# Designing a minibinder for an HxlR family regulator

The target is an HxlR family transcriptional regulator from Bacteroidota, or possibly one domain of it.

Target sequence: MRKSNSTYTLNETIINATCGTAVTLALIGGRWKLNILWILLEGKSRFSEIKKKMPLVSERMLALQLKELEKAKIIERTVYPEVPPRVEYELTEIGQSMIPMLRVINAWGAQYQQQVKEGLVFEEASICRSFA

Starting binder, 94 residues: GIREVLIALYEILEELEKNPDDKELQEAFEEALRIFEKMVEKGEFSKEDLKQLEYIKEAAYDLVIAFVLEAEEEYIVETIKLIKKAIKEFLESR

Modelled complex:
Amino acid sequence: MRKSNSTYTLNETIINATCGTAVTLALIGGRWKLNILWILLEGKSRFSEIKKKMPLVSERMLALQLKELEKAKIIERTVYPEVPPRVEYELTEIGQSMIPMLRVINAWGAQYQQQVKEGLVFEEASICRSFA
Amino acid sequence: GIREVLIALYEILEELEKNPDDKELQEAFEEALRIFEKMVEKGEFSKEDLKQLEYIKEAAYDLVIAFVLEAEEEYIVETIKLIKKAIKEFLESR
Repeated sequence: MRKSNSTYTLNETIINATCGTAVTLALIGGRWKLNILWILLEGKSRFSEIKKKMPLVSERMLALQLKELEKAKIIERTVYPEVPPRVEYELTEIGQSMIPMLRVINAWGAQYQQQVKEGLVFEEASICRSFA
Repeated sequence: GIREVLIALYEILEELEKNPDDKELQEAFEEALRIFEKMVEKGEFSKEDLKQLEYIKEAAYDLVIAFVLEAEEEYIVETIKLIKKAIKEFLESR
């Protein structure tokens, strides 16, 4: 539903008609968005800096994830007039307001992992440890 | 090696300059870019060469972002020209 072939006003309406938990999951759910947010907690970053910390995501997928987070006003994209232009991403005030929730999510996950030691594979888990 | 990938990038960019909206050409560019990235990461280059290669990489990322954002054709074409110039300068400095 979030494909590049159309912009769905209906999709935005569907999201707004659900509970707050569903809104949060729609905004930051999925494989990549939480990792992006954790990286940007350290400060503004260029696309290439984010990509280096997330080696499994393709360039196109990372660009799409950033576009969605920017549309949701969780991050902002700043273009500096250089040649070629330098582009940086950072958390907005709204994005920064998510930090307490992210810390709780991280703490719960860490405790779960410690208590349940069986065979789950977690991509990019090492990124979160520096912010616990 | 790195020269062959840069030549491939340059040739794809020449076709993209003519048809910036061509999705197959965009995908070909992105595939060649992934190969280029790995060679830059794993290769042994002088500081001067690495600086030029990183410039090319950063400009190529800007082009991929422009594809995703559906930027104006003029911006895409100018970005393509910047990348082509940087590639040509690297190849001719040998």

All structures and binding effects here are computed, not measured.

## Along the binder's third helix

Y55N replaces Tyr55 in helix 3 of the starting binder, which has no reliable placement on the target. What does it do to predicted binding? It impairs it. The placement remains uncertain, so contacts cannot explain why, and the start remains the running best.

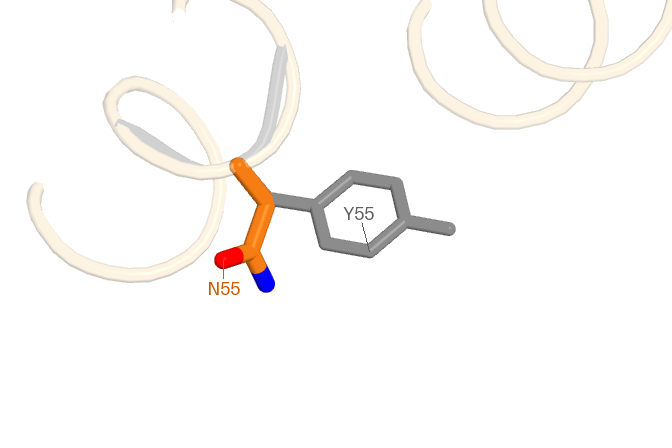
Y55N, with the old binder overlaid on the new pose and no target residue near enough to draw; close-ups show old side chains in gray, new in orange and target residues in blue. Throughout, dashed lines are the polar contacts of just the one model drawn; the description keeps to bonds found in a majority of the models.

D62S changes Asp62 in the same helix, also without trustworthy contacts. Does this variant retain, exceed or fall short of the running best's predicted binding? It exceeds it by far, and is kept. The binder now has a credible placement, with Ser62 grazing the target's Pro85. A small, neutral side chain probably suits this loop better than a charged one.

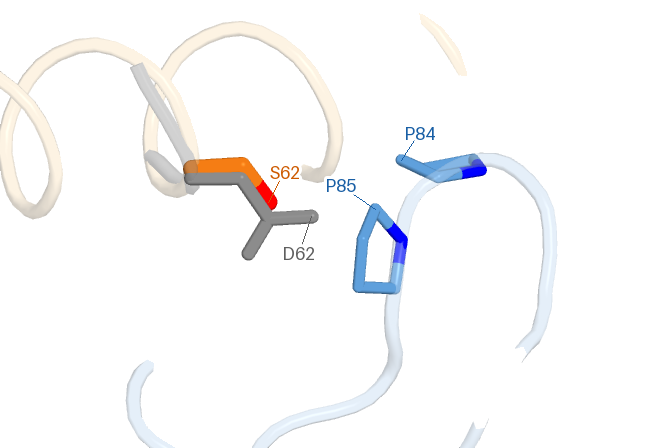
D62S beside the target's Pro84 and Pro85.

R34Y/I65V alters Arg34 in helix 2, salt-bridged to the target's Glu59, and Ile65, which rests against the target's Phe47. How does its predicted affinity compare with the running best? It falls short. Tyr34 only brushes Glu59, while Val65 still meets Phe47. The lost charge pair or the smaller hydrophobic group may outweigh new contacts with the target's Pro85 and Arg77.

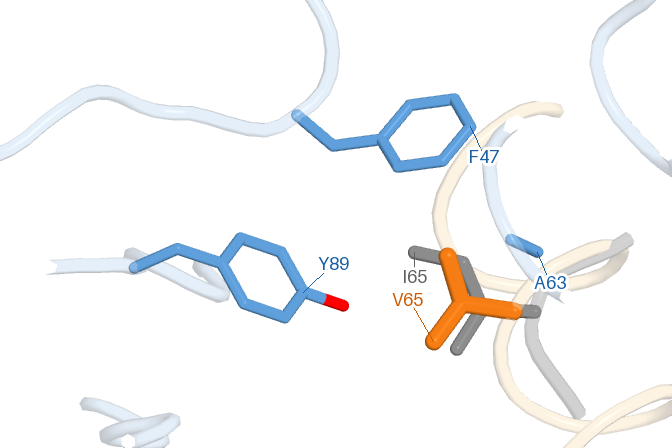
I65V with the target's Phe47, Ala63 and Tyr89.

D21K/L69E changes Asp21, a loop residue with no lasting target contact, and Leu69, which lies against the target's Lys67. Is modelled binding tighter, looser or the same? Tighter, and both mutations carry forward. Glu69 keeps that contact and forms a salt bridge with the target's Arg77, despite the target's Glu70 nearby. The binder's Ser62 also hydrogen-bonds to the Pro85 backbone, and Ile65 reaches the target's Val87. The bridge is the likeliest cause, though neither mutation is tested alone.

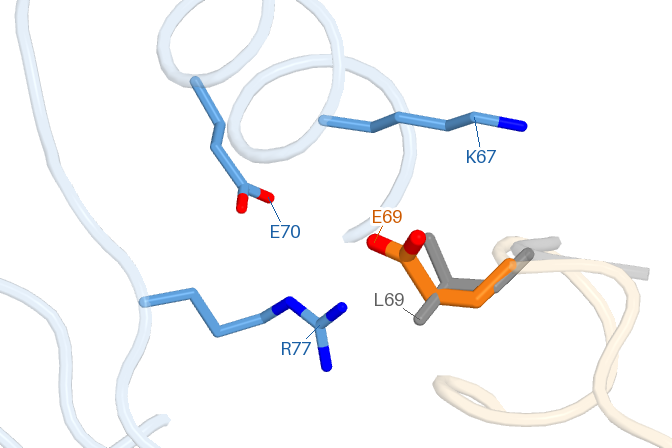
L69E among the target's Lys67, Glu70 and Arg77.

Y55M/Y61V removes two rings: Tyr55 leans on the target's Pro84, and Tyr61 on its Phe47, Ser48 and Glu59. Would you predict a stronger binder, a weaker one or no change? A much weaker one. Met55 hardly reaches Pro84, Val61 loses Ser48, and the binder's Glu58 loses its hydrogen bond to that serine. The replacements probably cover too little surface.

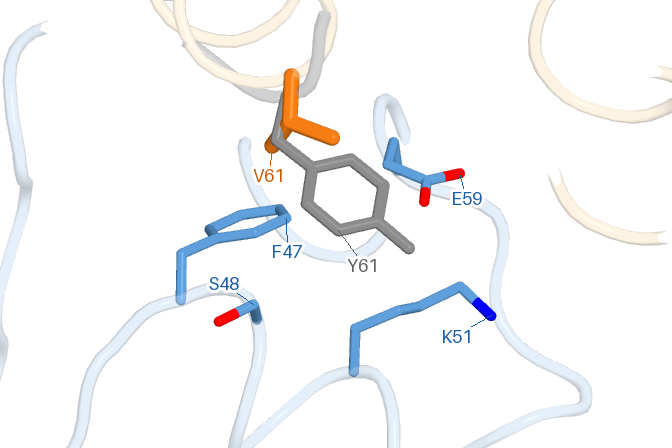
Y61V with the target's Phe47, Ser48, Lys51 and Glu59.

In E37S/E58D/F67L, the outgoing Glu37 presses against the target's like-charged Glu59, Glu58 bonds with the target's Arg46 and Ser48, and Phe67 skims its Arg60. Any effect on predicted binding? Essentially none, so the running best stands. Ser37 removes the repulsion, Asp58 keeps the Arg46 salt bridge without the Ser48 bond, and Leu67 loses steady contact. Gains and losses may cancel.

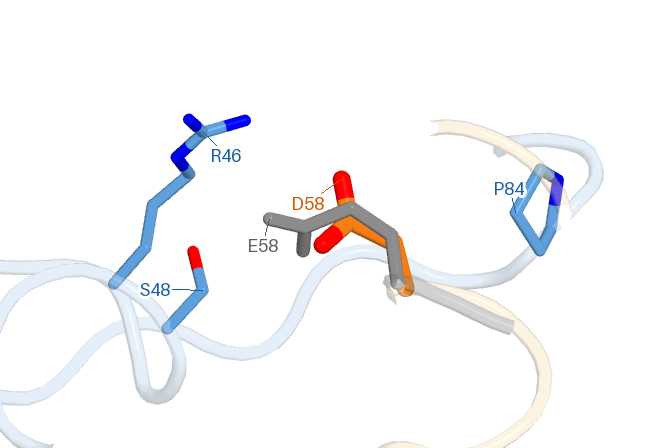
E58D near the target's Arg46, Ser48 and Pro84.

Y55H/E69D revisits Tyr55, on the target's Pro84, and Glu69, against its Lys67 and Arg77. Is predicted binding retained, raised or lowered? It is roughly retained, and the variant is not adopted. His55 lightly touches the target's Val83 and Pro84. Asp69 gives up packing but keeps the Arg77 bridge and avoids the target's Glu70, suggesting that charge matters more than length here.

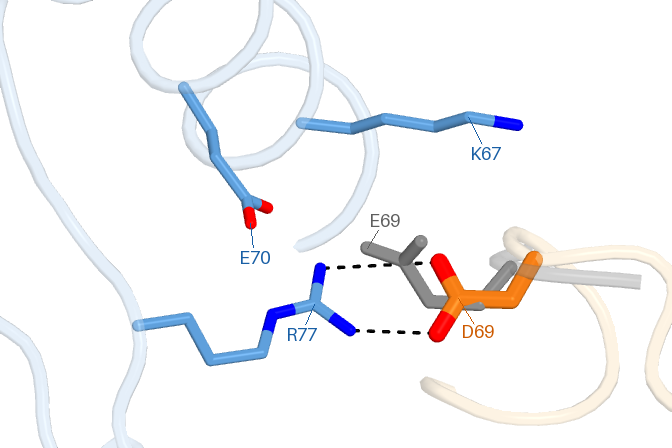
E69D with the target's Lys67, Glu70 and Arg77.

## The flanking helices, 2 and 4

E37K/V64I/L82I changes Glu37 and Val64, both against the target's Glu59, and Leu82 in helix 4, against its Val83 and Pro84. How does this variant compare with the running best in computed affinity? It outperforms it, and all three mutations stay. Lys37 forms a salt bridge with Glu59, although the target's Lys51 is close, and both isoleucines keep their predecessors' partners. Turning repulsion into attraction plausibly helps, but the credit cannot be divided.

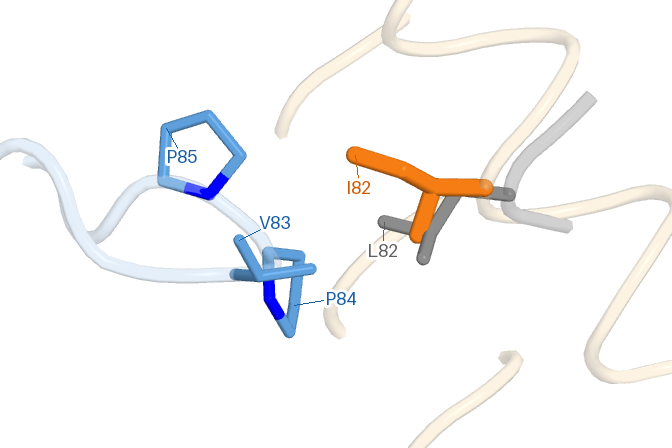
L82I beside the target's Val83, Pro84 and Pro85.

E30Q/I82W replaces Glu30, salt-bridged to the target's Arg60, and Ile82, on its Val83 and Pro84. What is your verdict on predicted binding: tighter, looser or the same? Looser. Gln30 still lies against Arg60 but has no charge to pair with it, and Trp82 touches only Val83. Either loss could be responsible.

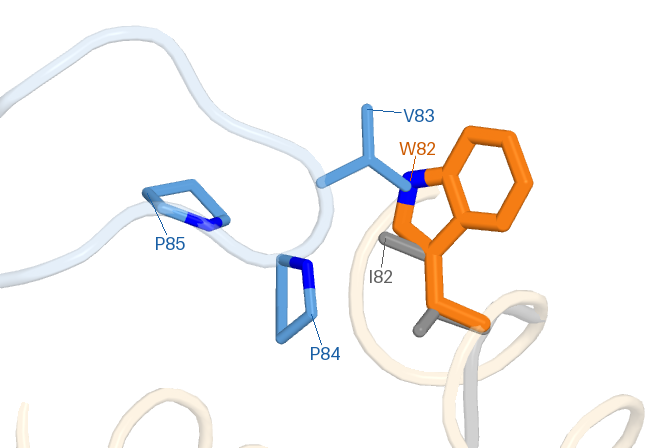
I82W with the target's Val83, Pro84 and Pro85.

## The middle and end of helix 3

Y61W enlarges the ring that sits on the target's Phe47, Ser48 and Glu59. Does the predicted binder come out stronger, weaker or unchanged? Far weaker. Trp61 keeps all three partners, adds the target's Lys51 and hydrogen-bonds to Glu59, so the contacts do not explain the drop. Since the valine variant also fares badly, the site may suit tyrosine's particular size and shape.

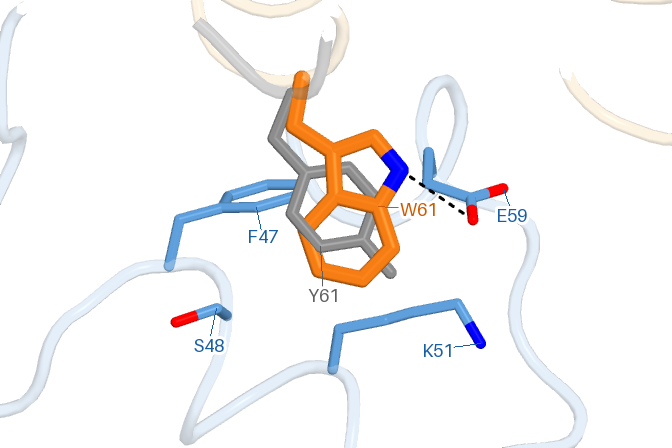
Y61W among the target's Phe47, Ser48, Lys51 and Glu59.

E69R reverses the charge of Glu69, which touches the target's Lys67, bridges to its Arg77 and sits near its Glu70. What happens to modelled binding? It suffers. Arg69 pairs with Glu70 but crowds the positive Arg77, while the binder's Ile65 and Val68 lose their packing against Val87 and Lys67, respectively. Arg77 appears to be the more valuable partner.

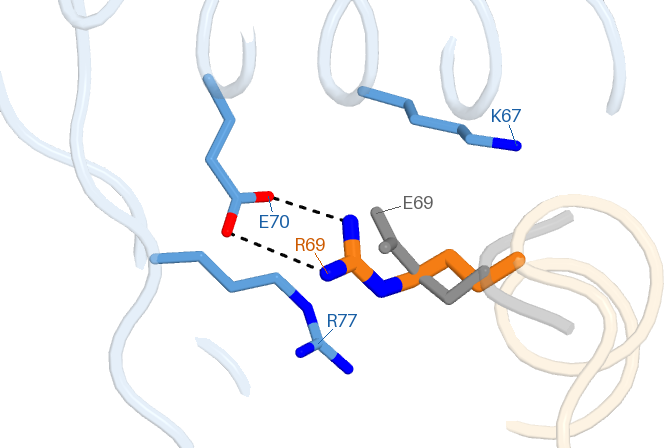
E69R with the target's Lys67, Glu70 and Arg77.

V5I/S62N/E78K changes Val5 and Glu78, neither in steady contact with the target, and Ser62, hydrogen-bonded to the backbone of its Pro85. Does predicted binding match, exceed or fall short of the running best? It falls short. Asn62 keeps the bond and the other two still lack contacts, but the binder's Tyr75 leaves Pro85. Like the original aspartate, asparagine may be too large here, though the accompanying mutations leave that uncertain.

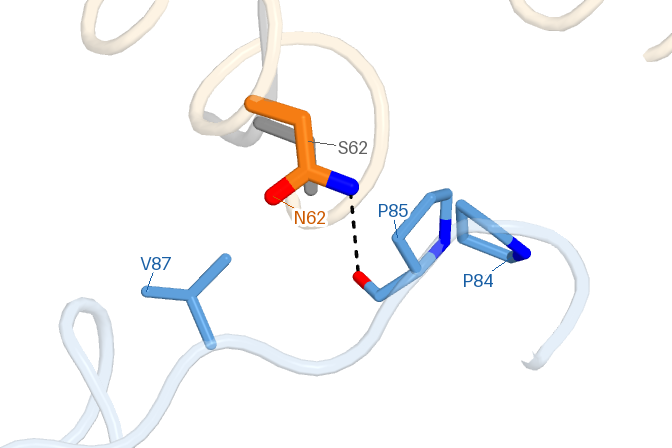
S62N near the target's Pro84, Pro85 and Val87.

V68R replaces Val68, which nestles among the target's Arg60, Ala63, Leu64 and Lys67 and hydrogen-bonds to Lys67 through its own backbone. How does predicted affinity compare with the running best? It is far lower. The binder can no longer be placed reliably. A long, charged side chain probably fits poorly into a snug, partly hydrophobic patch flanked by positive residues.

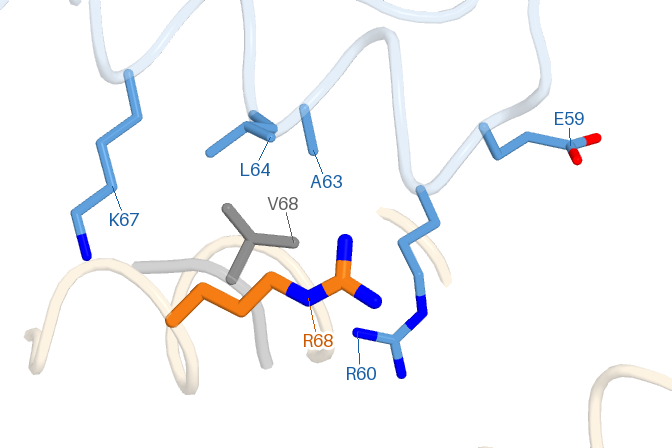
V68R with the target's Glu59, Arg60, Ala63, Leu64 and Lys67.

## Around the target's Arg60 and Lys67

F36Y/F67W alters Phe36, which has no persistent target contact, and Phe67, which skims the target's Arg60. Is computed binding tighter, looser or the same? Tighter, and both mutations are kept. Tyr36 still lacks contacts, Trp67 only grazes Arg60, and the binder's Val68 stops resting on that arginine. Nothing in these contacts accounts for the gain.

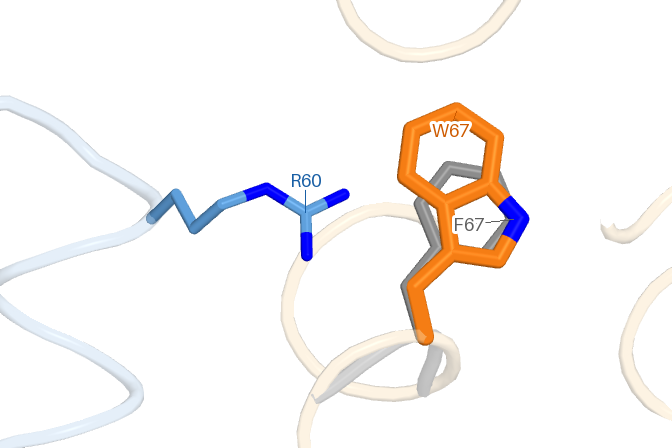
F67W beside the target's Arg60.

I64F/V68D/Y75N changes Ile64, on the target's Glu59 and Arg60; Val68, on its Ala63, Leu64 and Lys67; and Tyr75, on its Pro85. Which is predicted: a stronger binder, a weaker one or no change? A much weaker one. Phe64 keeps its partners and Asp68 gains a hydrogen bond to the target's Leu64 backbone, but Asn75 loses Pro85, as does the binder's Ser62. Burying a charge at 68 and uncovering the proline could both be costly.

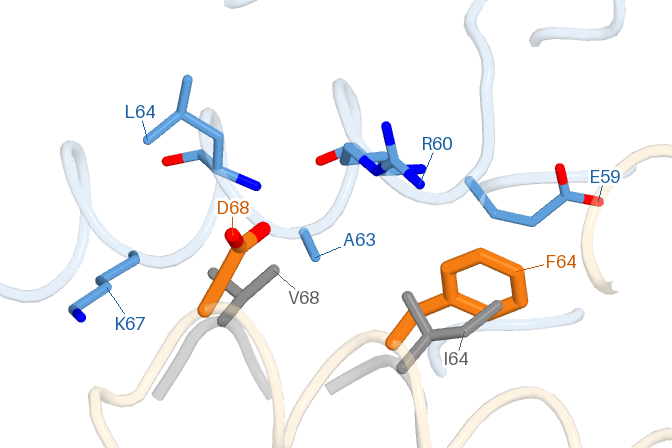
V68D and I64F with the target's Glu59, Arg60, Ala63, Leu64 and Lys67.

E30Y/E70H replaces Glu30, salt-bridged to the target's Arg60, and the binder's own Glu70, a loop residue brushing the target's Lys67. What is the effect on predicted binding? It is badly impaired. His70 still brushes Lys67, while Tyr30 rests on Arg60 without the bridge and the binder's Ile64 leaves that arginine. The binder's Glu27 bridges to Arg60 instead, apparently without compensating. Both variants that neutralize position 30 lose ground, which suggests its charge matters.

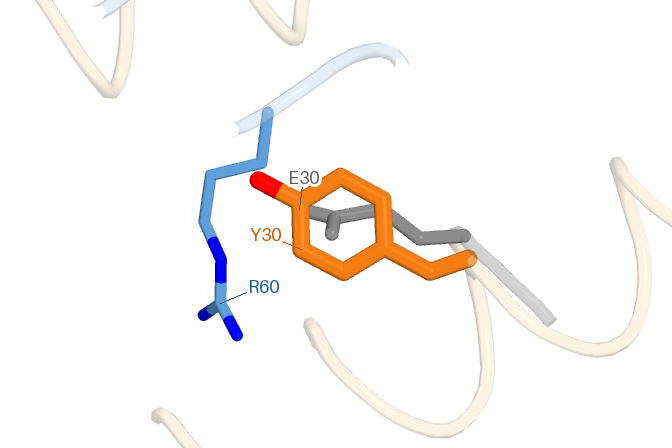
E30Y beside the target's Arg60.

E58R/Y61V/E69W changes Glu58, bonded to the target's Arg46 and Ser48; Tyr61, on its Phe47, Ser48 and Glu59; and Glu69, bridged to its Arg77. Does the variant retain, exceed or fall short of the running best's modelled binding? It falls far short. Arg58 merely grazes the target's Pro84, Val61 loses Ser48, and Trp69 spreads over the target's Leu66, Lys67, Glu70 and Arg77. That broader contact and a new bridge from the binder's Glu70 to Lys67 probably cannot replace two salt bridges and the tyrosine ring.

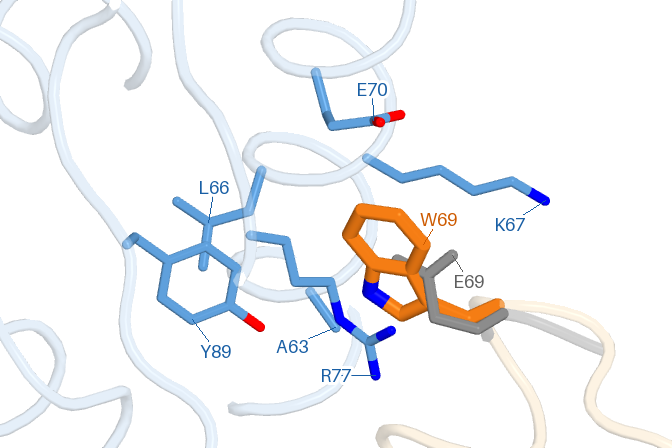
E69W among the target's Ala63, Leu66, Lys67, Glu70, Arg77 and Tyr89.

## The whole interface

The best design overall carries D21K/F36Y/E37K/D62S/V64I/F67W/L69E/L82I. It is predicted to bind far better than the start, with a confidently modelled interface.

Final binder: GIREVLIALYEILEELEKNPKDKELQEAFEEALRIYKKMVEKGEFSKEDLKQLEYIKEAAYSLIIAWVEEAEEEYIVETIKIIKKAIKEFLESR

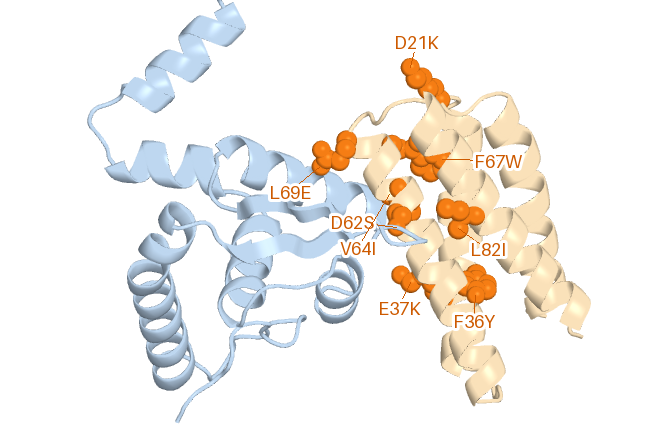
The final complex, with the target in pale blue, the binder in pale orange and side chains that differ from the start as orange spheres.

The predictions favor a well-fitted helix 3: tyrosine at binder position 61 and isoleucine at 65 against the target's Phe47, isoleucine at 64 against its Glu59 and Arg60, and compact valine at 68 against its Ala63 and Leu64. The target's Val83–Pro85 loop takes a small serine at 62, bonded to its backbone, with cover from the binder's Tyr55, Ala59, Tyr75 and Ile82.

Around this core, they favor complementary charges: acidic residues at binder positions 30, 58 and 69 for the target's Arg60, Arg46 and Arg77, and lysine at 37 for its Glu59. Aspartate appears tolerable at 58 and 69. Several of these preferences rest on combined mutations and are correspondingly less certain.

The predictions argue against charge at 68, aspartate at 62, a positive residue at 69, neutralizing 30, and either shrinking or enlarging Tyr61, even when the larger ring touches more of the target.